A minibinder against a coral TPRKB-like protein

The starting design is a helical minibinder of 63 residues that lays its first and third helices against the target, EKC/KEOPS complex subunit TPRKB-like isoform X1 from Malacalcyonacea. Every structure here, and every gain, loss or tie, is a computed estimate rather than a measurement.

Target sequence: MDVNHSLELYPDYSISVALFDSVSNKLQLKEMLIQGKLDAALVNATMVPDVFPVLLAANKAVHLSENGKTKTRSIYSELVFNLSPSNNISESLKTFGLNDKDACLLVVVINKVGESNKTSCIHSLVEGEKIPLERLSSLADEKRIKTVYKIPEIELTCGSLTDAVVLRMATKDAG

Starting binder: MTYLEVFEMLAEFLKFVFGPSTDEVFEEALKQVKKEDSEDGIRKIAASFIRSQRRHFLRRSSS

The predicted pose of the binder on its target:
């Protein structure tokens, strides 16, 4: 089902992650994002092998936002950027964000204690089927993930695809 | 970049999530990395560390 996660270092925040398939209103959702009327991150589910990377990206986005160090316009674009191994913002948002090709998406909502919980309202805007997060591994495009994150096959002999993704997220600012 | 430097960056990245509660687990993993001569062995330690943190993290999440 959905994951609801309280942030240990930022206890005033919680993160909700839900997976939708057969989404038919992506153009409407994109327009709402552009207009600033959709307070959520819409992530390309085929680029995500497991929920853990998404939760890490969200935690980093909250941290950066709380410290005034975001590189993108919003906490949600920051979340999507944080998933990417690239420091090119436009490329990252194109690869990991809402796109025209895929009917499945992850909806990530960040709620703050003392404010109304937005999750149900936002989920009601998605015209699609909410499916268990366990389905994420079967929807992931493992070949594209390996290409985009530049994961050599030998690394997968000693760790999972998820492990390799997390490592690339952690080291993208190396240098 | 050395695998020690990679491991240190991984720990720094995970601090956004766990704060100091991961310090002891990280220090034990670091001791093992410093003793390891092989690239393959270090990869296994890194993967094991990530899986441990994932398990710990998801135990506190609700569905």
């Amino acid at each position: 089902m959905d994951v609801n996660h309280s942030l240990e270092l930022y206890p005033d925040y919680s993160i909700s992650v839900a997976l939708f398939d057969s989404v038919s209103n992506k153009l409407q959702l994109k327009e709402m994002l552009i207009q600033g009327k959709l307070d959520a991150a819409l992530v390309n589910a085929t680029m995500v092998p497991d929920v853990f990377p998404v939760l890490l990206a969200a935690n980093k986005a909250v941290h950066l936002s709380e410290n005034g160090k975001t590189k993108t316009r919003s906490i949600y674009s920051e979340l999507v950027f944080n998933l990417s191994p690239s420091n090119n913002i436009s490329e990252s948002l194109k690869t990991f964000g809402l796109n025209d090709k895929d009917a499945c998406l992850l909806v990530v909502v960040i709620n703050k204690v003392g404010e109304s919980n937005k999750t149900s309202c936002i989920h009601s805007l998605v015209e699609g089927e909410k499916i268990p997060l366990e389905r994420l591994s079967s929807l992931a495009d493992e070949k594209r993930i390996k290409t985009v994150y530049k994961i050599p096959e030998i690394e997968l002999t000693c760790g999972s695809l998820t492990d390799a993704v997390v490592l690339r997220m952690a080291t993208k600012d190396a240098g | 970049m050395t695998y020690l430097e990679v491991f240190e960056m991984l720990a720094e990245f995970l601090k956004f999530v766990f704060g100091p509660s991961t310090d002891e687990v990280f220090e034990e993993a670091l001791k093992q990395v410093k003793k390891e001569d092989s690239e393959d062995g270090i990869r296994k330690i890194a993967a094991s560390f990530i899986r441990s943190q994932r398990r710990h993290f998801l135990r506190r999440s609700s569905s």

The binder's first helix sets Leu10, Phe13, Leu14 and Val17 on a largely nonpolar surface that includes target Leu56, Leu167, Met169 and Ala170. From its third helix, Ile50 meets target Asp163 and Val166, while Arg51 and Arg54 form salt bridges to target Asp163 and Asp50. The binder's tail hydrogen bonds to target Asn4 and His5.

The first design is A47D/R54K/L58I/S62N. Binder Ala47 rests on target Asp163, Arg54 pairs with Asp50, Leu58 grazes Val51 and Leu55, and Ser62 bonds backbone to backbone with Asn4. Carrying these edits, the binder is predicted to attach less firmly. It has no reliable placement, so the new contacts are unknown. Putting a carboxylate beside target Asp163 is a plausible problem, but no edit is isolated.

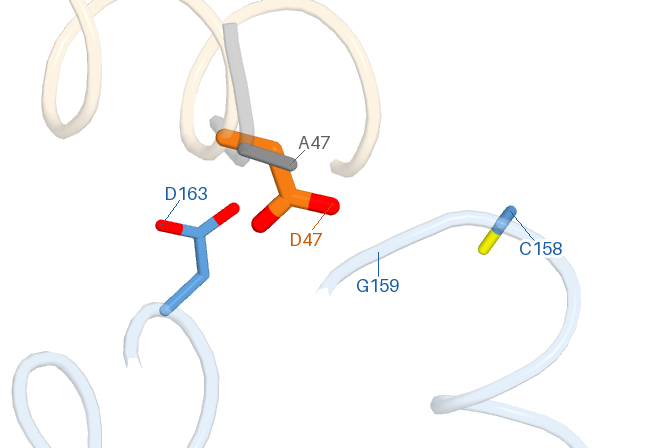
A47D near target Cys158, Gly159 and Asp163, with the old side chain gray, the new one orange and target residues blue. The close-ups each come from a single predicted structure, whose polar contacts are dashed; the description keeps to bonds found in a majority of the models.

R51N replaces the binder arginine that pairs with target Asp163. The computed verdict is no gain, no loss. Asparagine only brushes the aspartate, which suggests that this salt bridge contributes little.

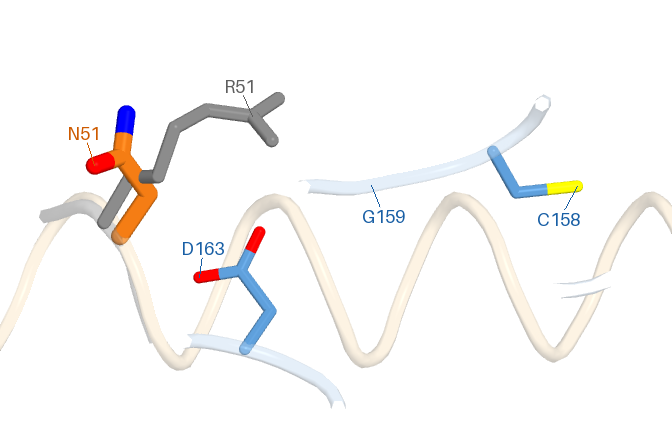
R51N with target Cys158, Gly159 and Asp163.

G19N adds a side chain to a binder loop glycine that lies just within reach of target Leu9. Swapped into the current lead, still the starting design, it leaves predicted binding essentially unchanged. Asn19 hydrogen bonds to target Glu8, but such bonds may merely replace those made with water.

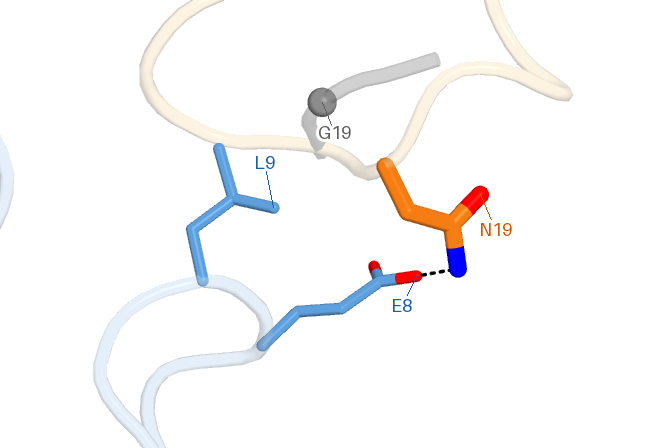
G19N with target Glu8 and Leu9.

I50R alters the binder isoleucine seated on target Asp163 and Val166. Once it is introduced, the modelled interaction weakens sharply, and the binder has no dependable position. Despite the nearby acid, a long, charged side chain probably fits poorly where a compact hydrocarbon covered the valine.

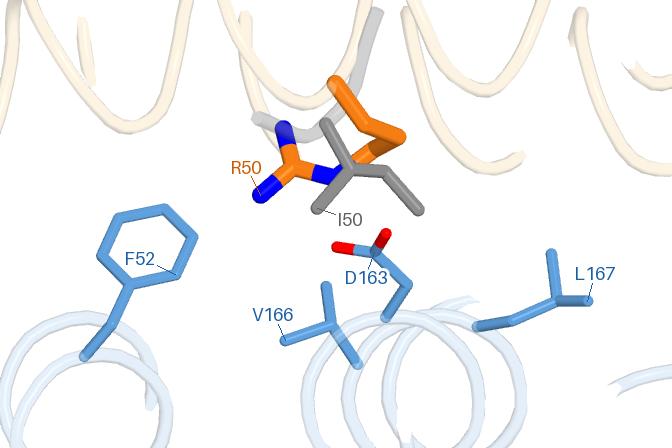
I50R with target Phe52, Asp163, Val166 and Leu167.

F18L changes a phenylalanine in the binder's first helix that only skims target Glu8. This variant is predicted to bind better and becomes the current lead. Leu18 reaches target Leu56, while binder Val17 picks up Lys60 and Leu58 settles on Val51, although binder Met1 and Phe13 lose Ala174 and Lys60, respectively. The smaller side chain may let the helix seat more comfortably.

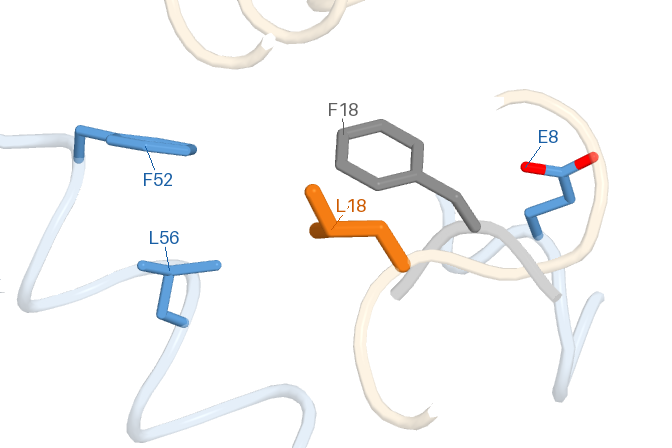
F18L with target Glu8, Phe52 and Leu56.

V17A trims the binder valine now touching target Leu56, Asn59 and Lys60. The variant should bind less tightly than the current lead. Alanine keeps Leu56 and Asn59 but loses Lys60, and binder Leu58 leaves Val51. With these neighbours, the valine's methyl groups seem to supply useful packing.

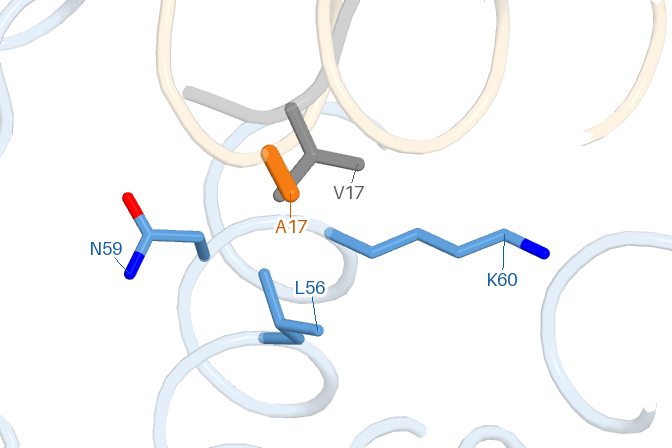
V17A with target Leu56, Asn59 and Lys60.

L10F enlarges the binder leucine lying against target Leu167 and Ala170. With this edit, the binder is expected to attach far less firmly. The ring adds target Val166, but binder Phe13 loses Met169 and Ala47 loses Asp163. I suspect it is too bulky and disturbs the seating of both helices.

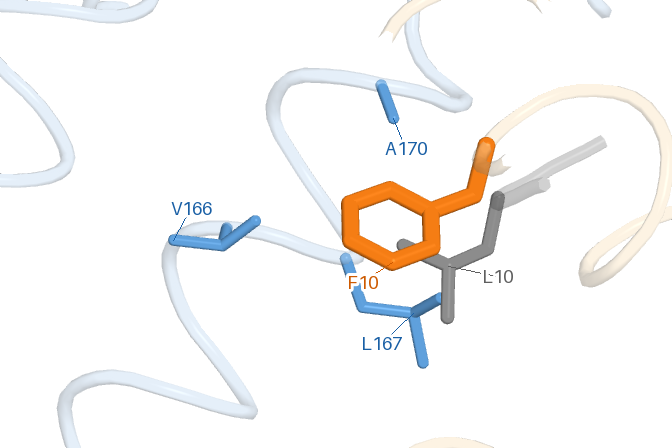
L10F with target Val166, Leu167 and Ala170.

R60S shortens a binder arginine that, in the current lead, has only marginal contact with target Glu8. In the prediction, this one is a draw. Serine makes no lasting contact, so this peripheral position apparently matters little.

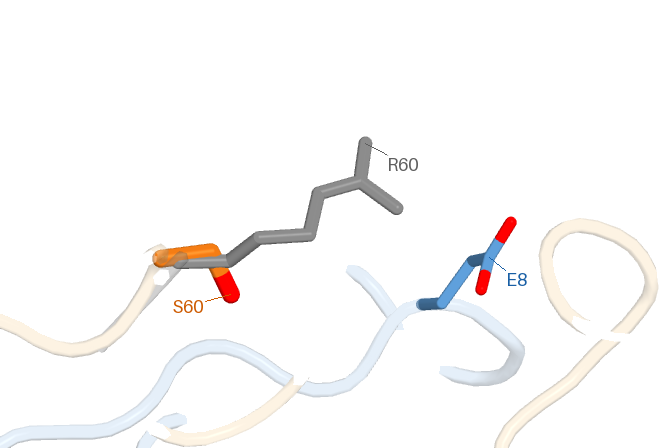
R60S with target Glu8.

Next is L10F/V17R/K44R/S61T. Binder Leu10 touches target Leu167 and Ala170, Val17 spans Leu56, Asn59 and Lys60, Lys44 meets Cys158, and Ser61 bonds to His5. Placed in the current lead, these edits severely impair predicted binding. Arg17 gives up target Leu56 while reaching His63, Thr61 loses the hydrogen bond to His5, and Arg44 stays on Cys158. Phe10 again reaches Val166 and could account for the loss, given its effect alone.

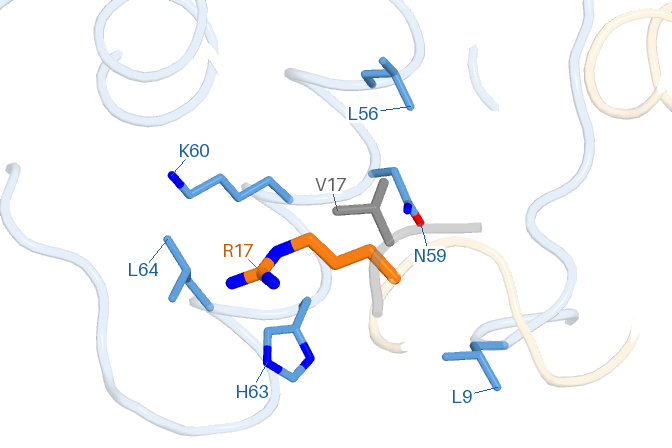
V17R with target Leu9, Leu56, Asn59, Lys60, His63 and Leu64.

R51N now returns on the F18L background, where binder Arg51 only grazes target Asp163. Once it is introduced, the computed interaction strengthens, and this becomes the current lead. Asn51 is just as marginal, and binder Leu10 loses target Ala170, so the contacts do not explain the gain. The earlier tie suggests that the effect depends on the background.

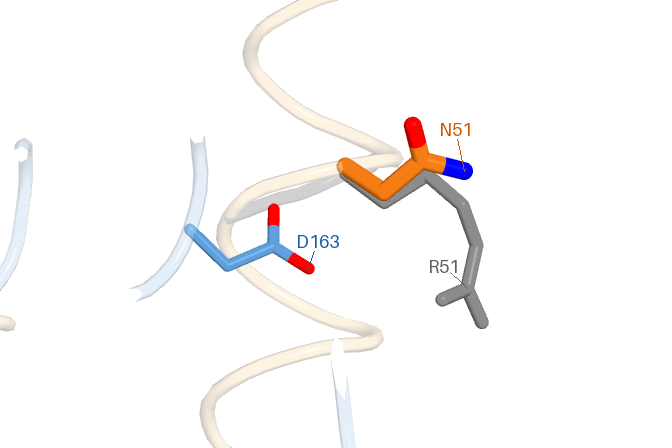
R51N with target Asp163.

In M9F/P20N/S21N/S63Y, the outgoing binder Met9 covers target Thr171 and Ala174, Pro20 skims Glu8 and Leu9, Ser21 hydrogen bonds to Glu8, and Ser63 brushes Met1 and Asp2. The variant is predicted to bind much worse. Phe9 loses Thr171, Asn20 bonds to Glu8 as Asn21 lets go, and Tyr63 remains peripheral. Poorer packing or a looser backbone without the proline could be responsible, but the edits cannot be separated.

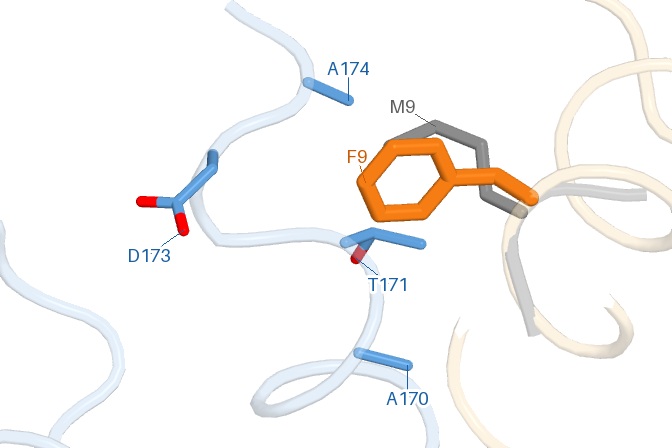
M9F with target Ala170, Thr171, Asp173 and Ala174.

Y3H/D40E/I50H/R54Y follows. Binder Tyr3 has no steady target contact, Asp40 grazes Ile154 and Cys158, Ile50 sits on Asp163 and Val166, and Arg54 pairs with Asp50 beside Phe52. This variant should bind far less tightly than the current lead. His50 and Tyr54 hydrogen bond to target Asp163 and Asp50, respectively, but the salt bridge is gone, and binder Val6, Leu18 and Arg43 lose contacts. The two rings may crowd the interface, and a polar replacement for Ile50 is again a suspect.

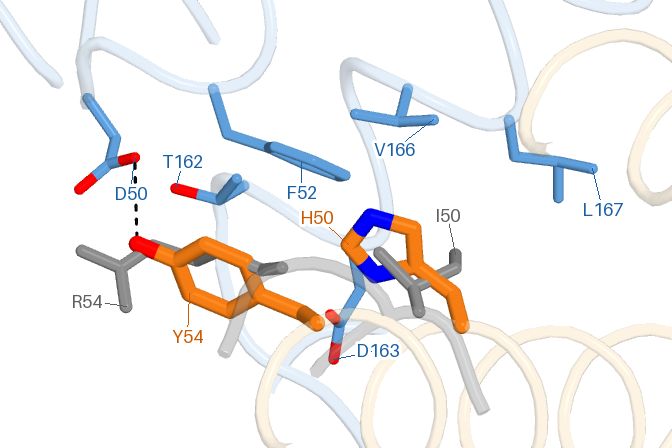
I50H/R54Y with target Asp50, Phe52, Thr162, Asp163, Val166 and Leu167.

F16M/V17A/R43Y/F57M involves both contacting helices. Binder Phe16 touches target His63, Val17 meets Leu56 and Asn59, Arg43 rests on Cys158, and Phe57 covers His5, Phe52 and Leu55. Carrying these edits, the binder is predicted to attach more firmly, and it takes over as the current lead. Tyr43 spreads across target Ile154, Glu155, Cys158 and Leu167, Met16 adds Lys60, Met57 keeps the same partners, and Ala17 retains only Asn59. The tyrosine's broad coverage is an attractive explanation, though untested alone. V17A hurt earlier, so its cost may be outweighed or relieved here.

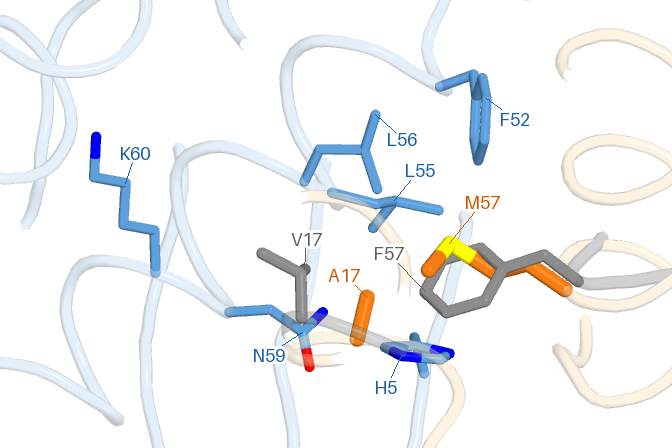
F57M/V17A with target His5, Phe52, Leu55, Leu56, Asn59 and Lys60.

Then comes F13G/L14W/Y43E/A47K. Binder Phe13 spans target Leu56, Lys60, Val166, Met169 and Ala170, Leu14 touches Leu56, Tyr43 covers the patch around Cys158, and Ala47 meets Asp163. The prediction makes this one to drop, with far worse binding. No trustworthy arrangement emerges. Removing two well-packed rings while enlarging the other two residues probably ruins the fit, though I cannot apportion the blame.

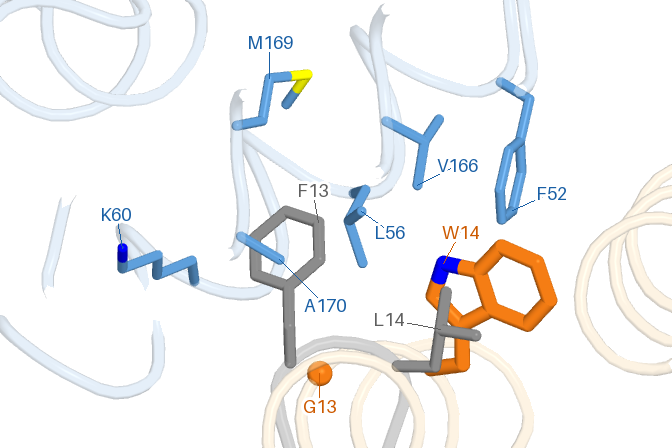
F13G/L14W with target Phe52, Leu56, Lys60, Val166, Met169 and Ala170.

L14F replaces the binder leucine resting on target Leu56. Swapped into the current lead, it impairs modelled binding. Phe14 adds target Phe52 and Val166, but binder Leu10 loses Ala170, Phe13 loses Lys60, and Arg60 loses its salt bridge to Glu8. As at position 10, the ring seems to gain contacts at its neighbours' expense.

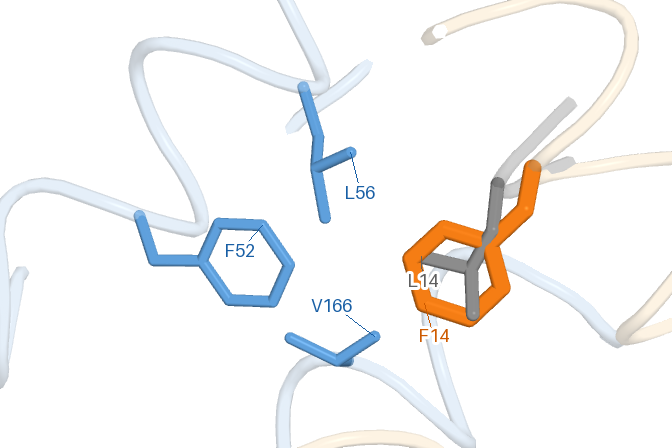
L14F with target Phe52, Leu56 and Val166.

K44R exchanges the binder lysine lying along target Cys158. With it in place, the predicted interaction holds about steady. Arginine makes the same contact, presumably because it offers a similar long stem and the same charge.

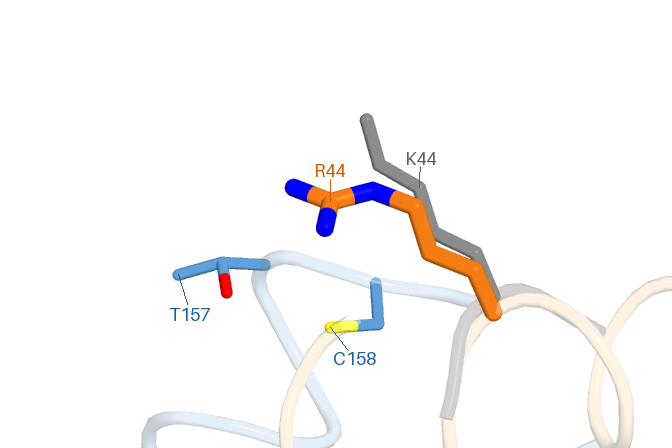
K44R with target Thr157 and Cys158.

D40E lengthens the binder aspartate that touches target Ile154. The variant is expected to bind about as well, so the current lead stands. Glutamate also reaches target Cys158, but that extra contact at the rim seems to be worth little.

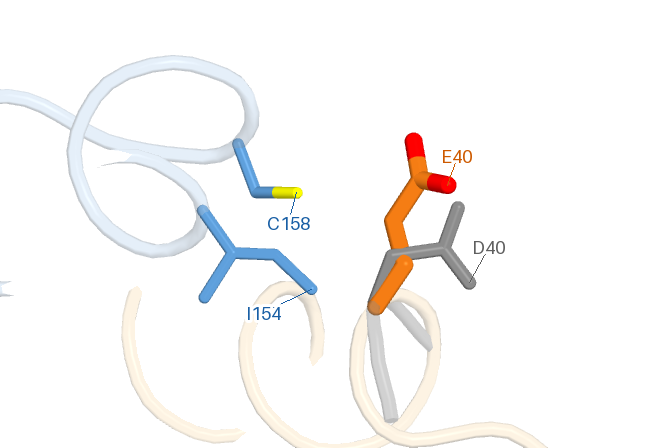
D40E with target Ile154 and Cys158.

The best design overall carries F16M/V17A/F18L/R43Y/R51N/F57M. It is predicted to bind far better than the start, with a confidently modelled interface.

Final binder: MTYLEVFEMLAEFLKMALGPSTDEVFEEALKQVKKEDSEDGIYKIAASFINSQRRHMLRRSSS

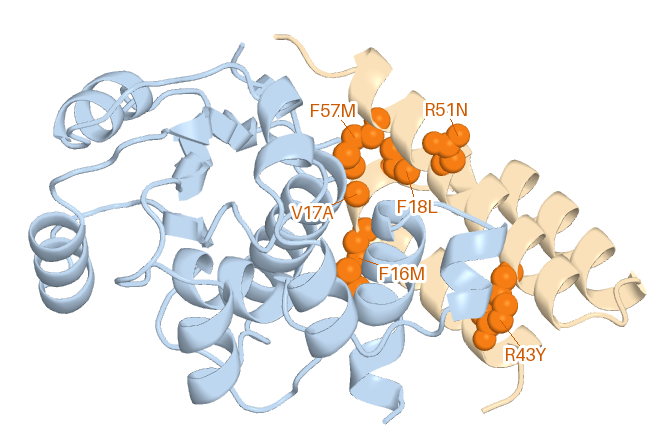
The whole final complex, with the target pale blue, the binder pale orange and side chains that differ from the start as orange spheres.

For this target, the predictions favor closely fitted nonpolar side chains over the surface formed by its Phe52, Leu56, Val166, Leu167, Met169 and Ala170. On the binder, that means leucines at 10 and 14, isoleucine at 50, and leucine over phenylalanine at 18. Phe13 makes broad contact in the middle, with a small Ala47 and the Arg54 salt bridge to target Asp50 nearby, although these three were only changed in combinations. Tyrosine at 43 and methionines at 16 and 57 are favored as a group, and alanine at 17 only in their company.

The predictions argue against phenylalanine at binder positions 10 and 14, against arginine and probably histidine at 50, and, more tentatively, against charged residues at 47. Binder position 51 needs no salt bridge and does at least as well with asparagine, while 19, 40, 44 and 60 tolerate the edits tried. Extra contacts are not enough in these models, especially when they unseat the residues already in place.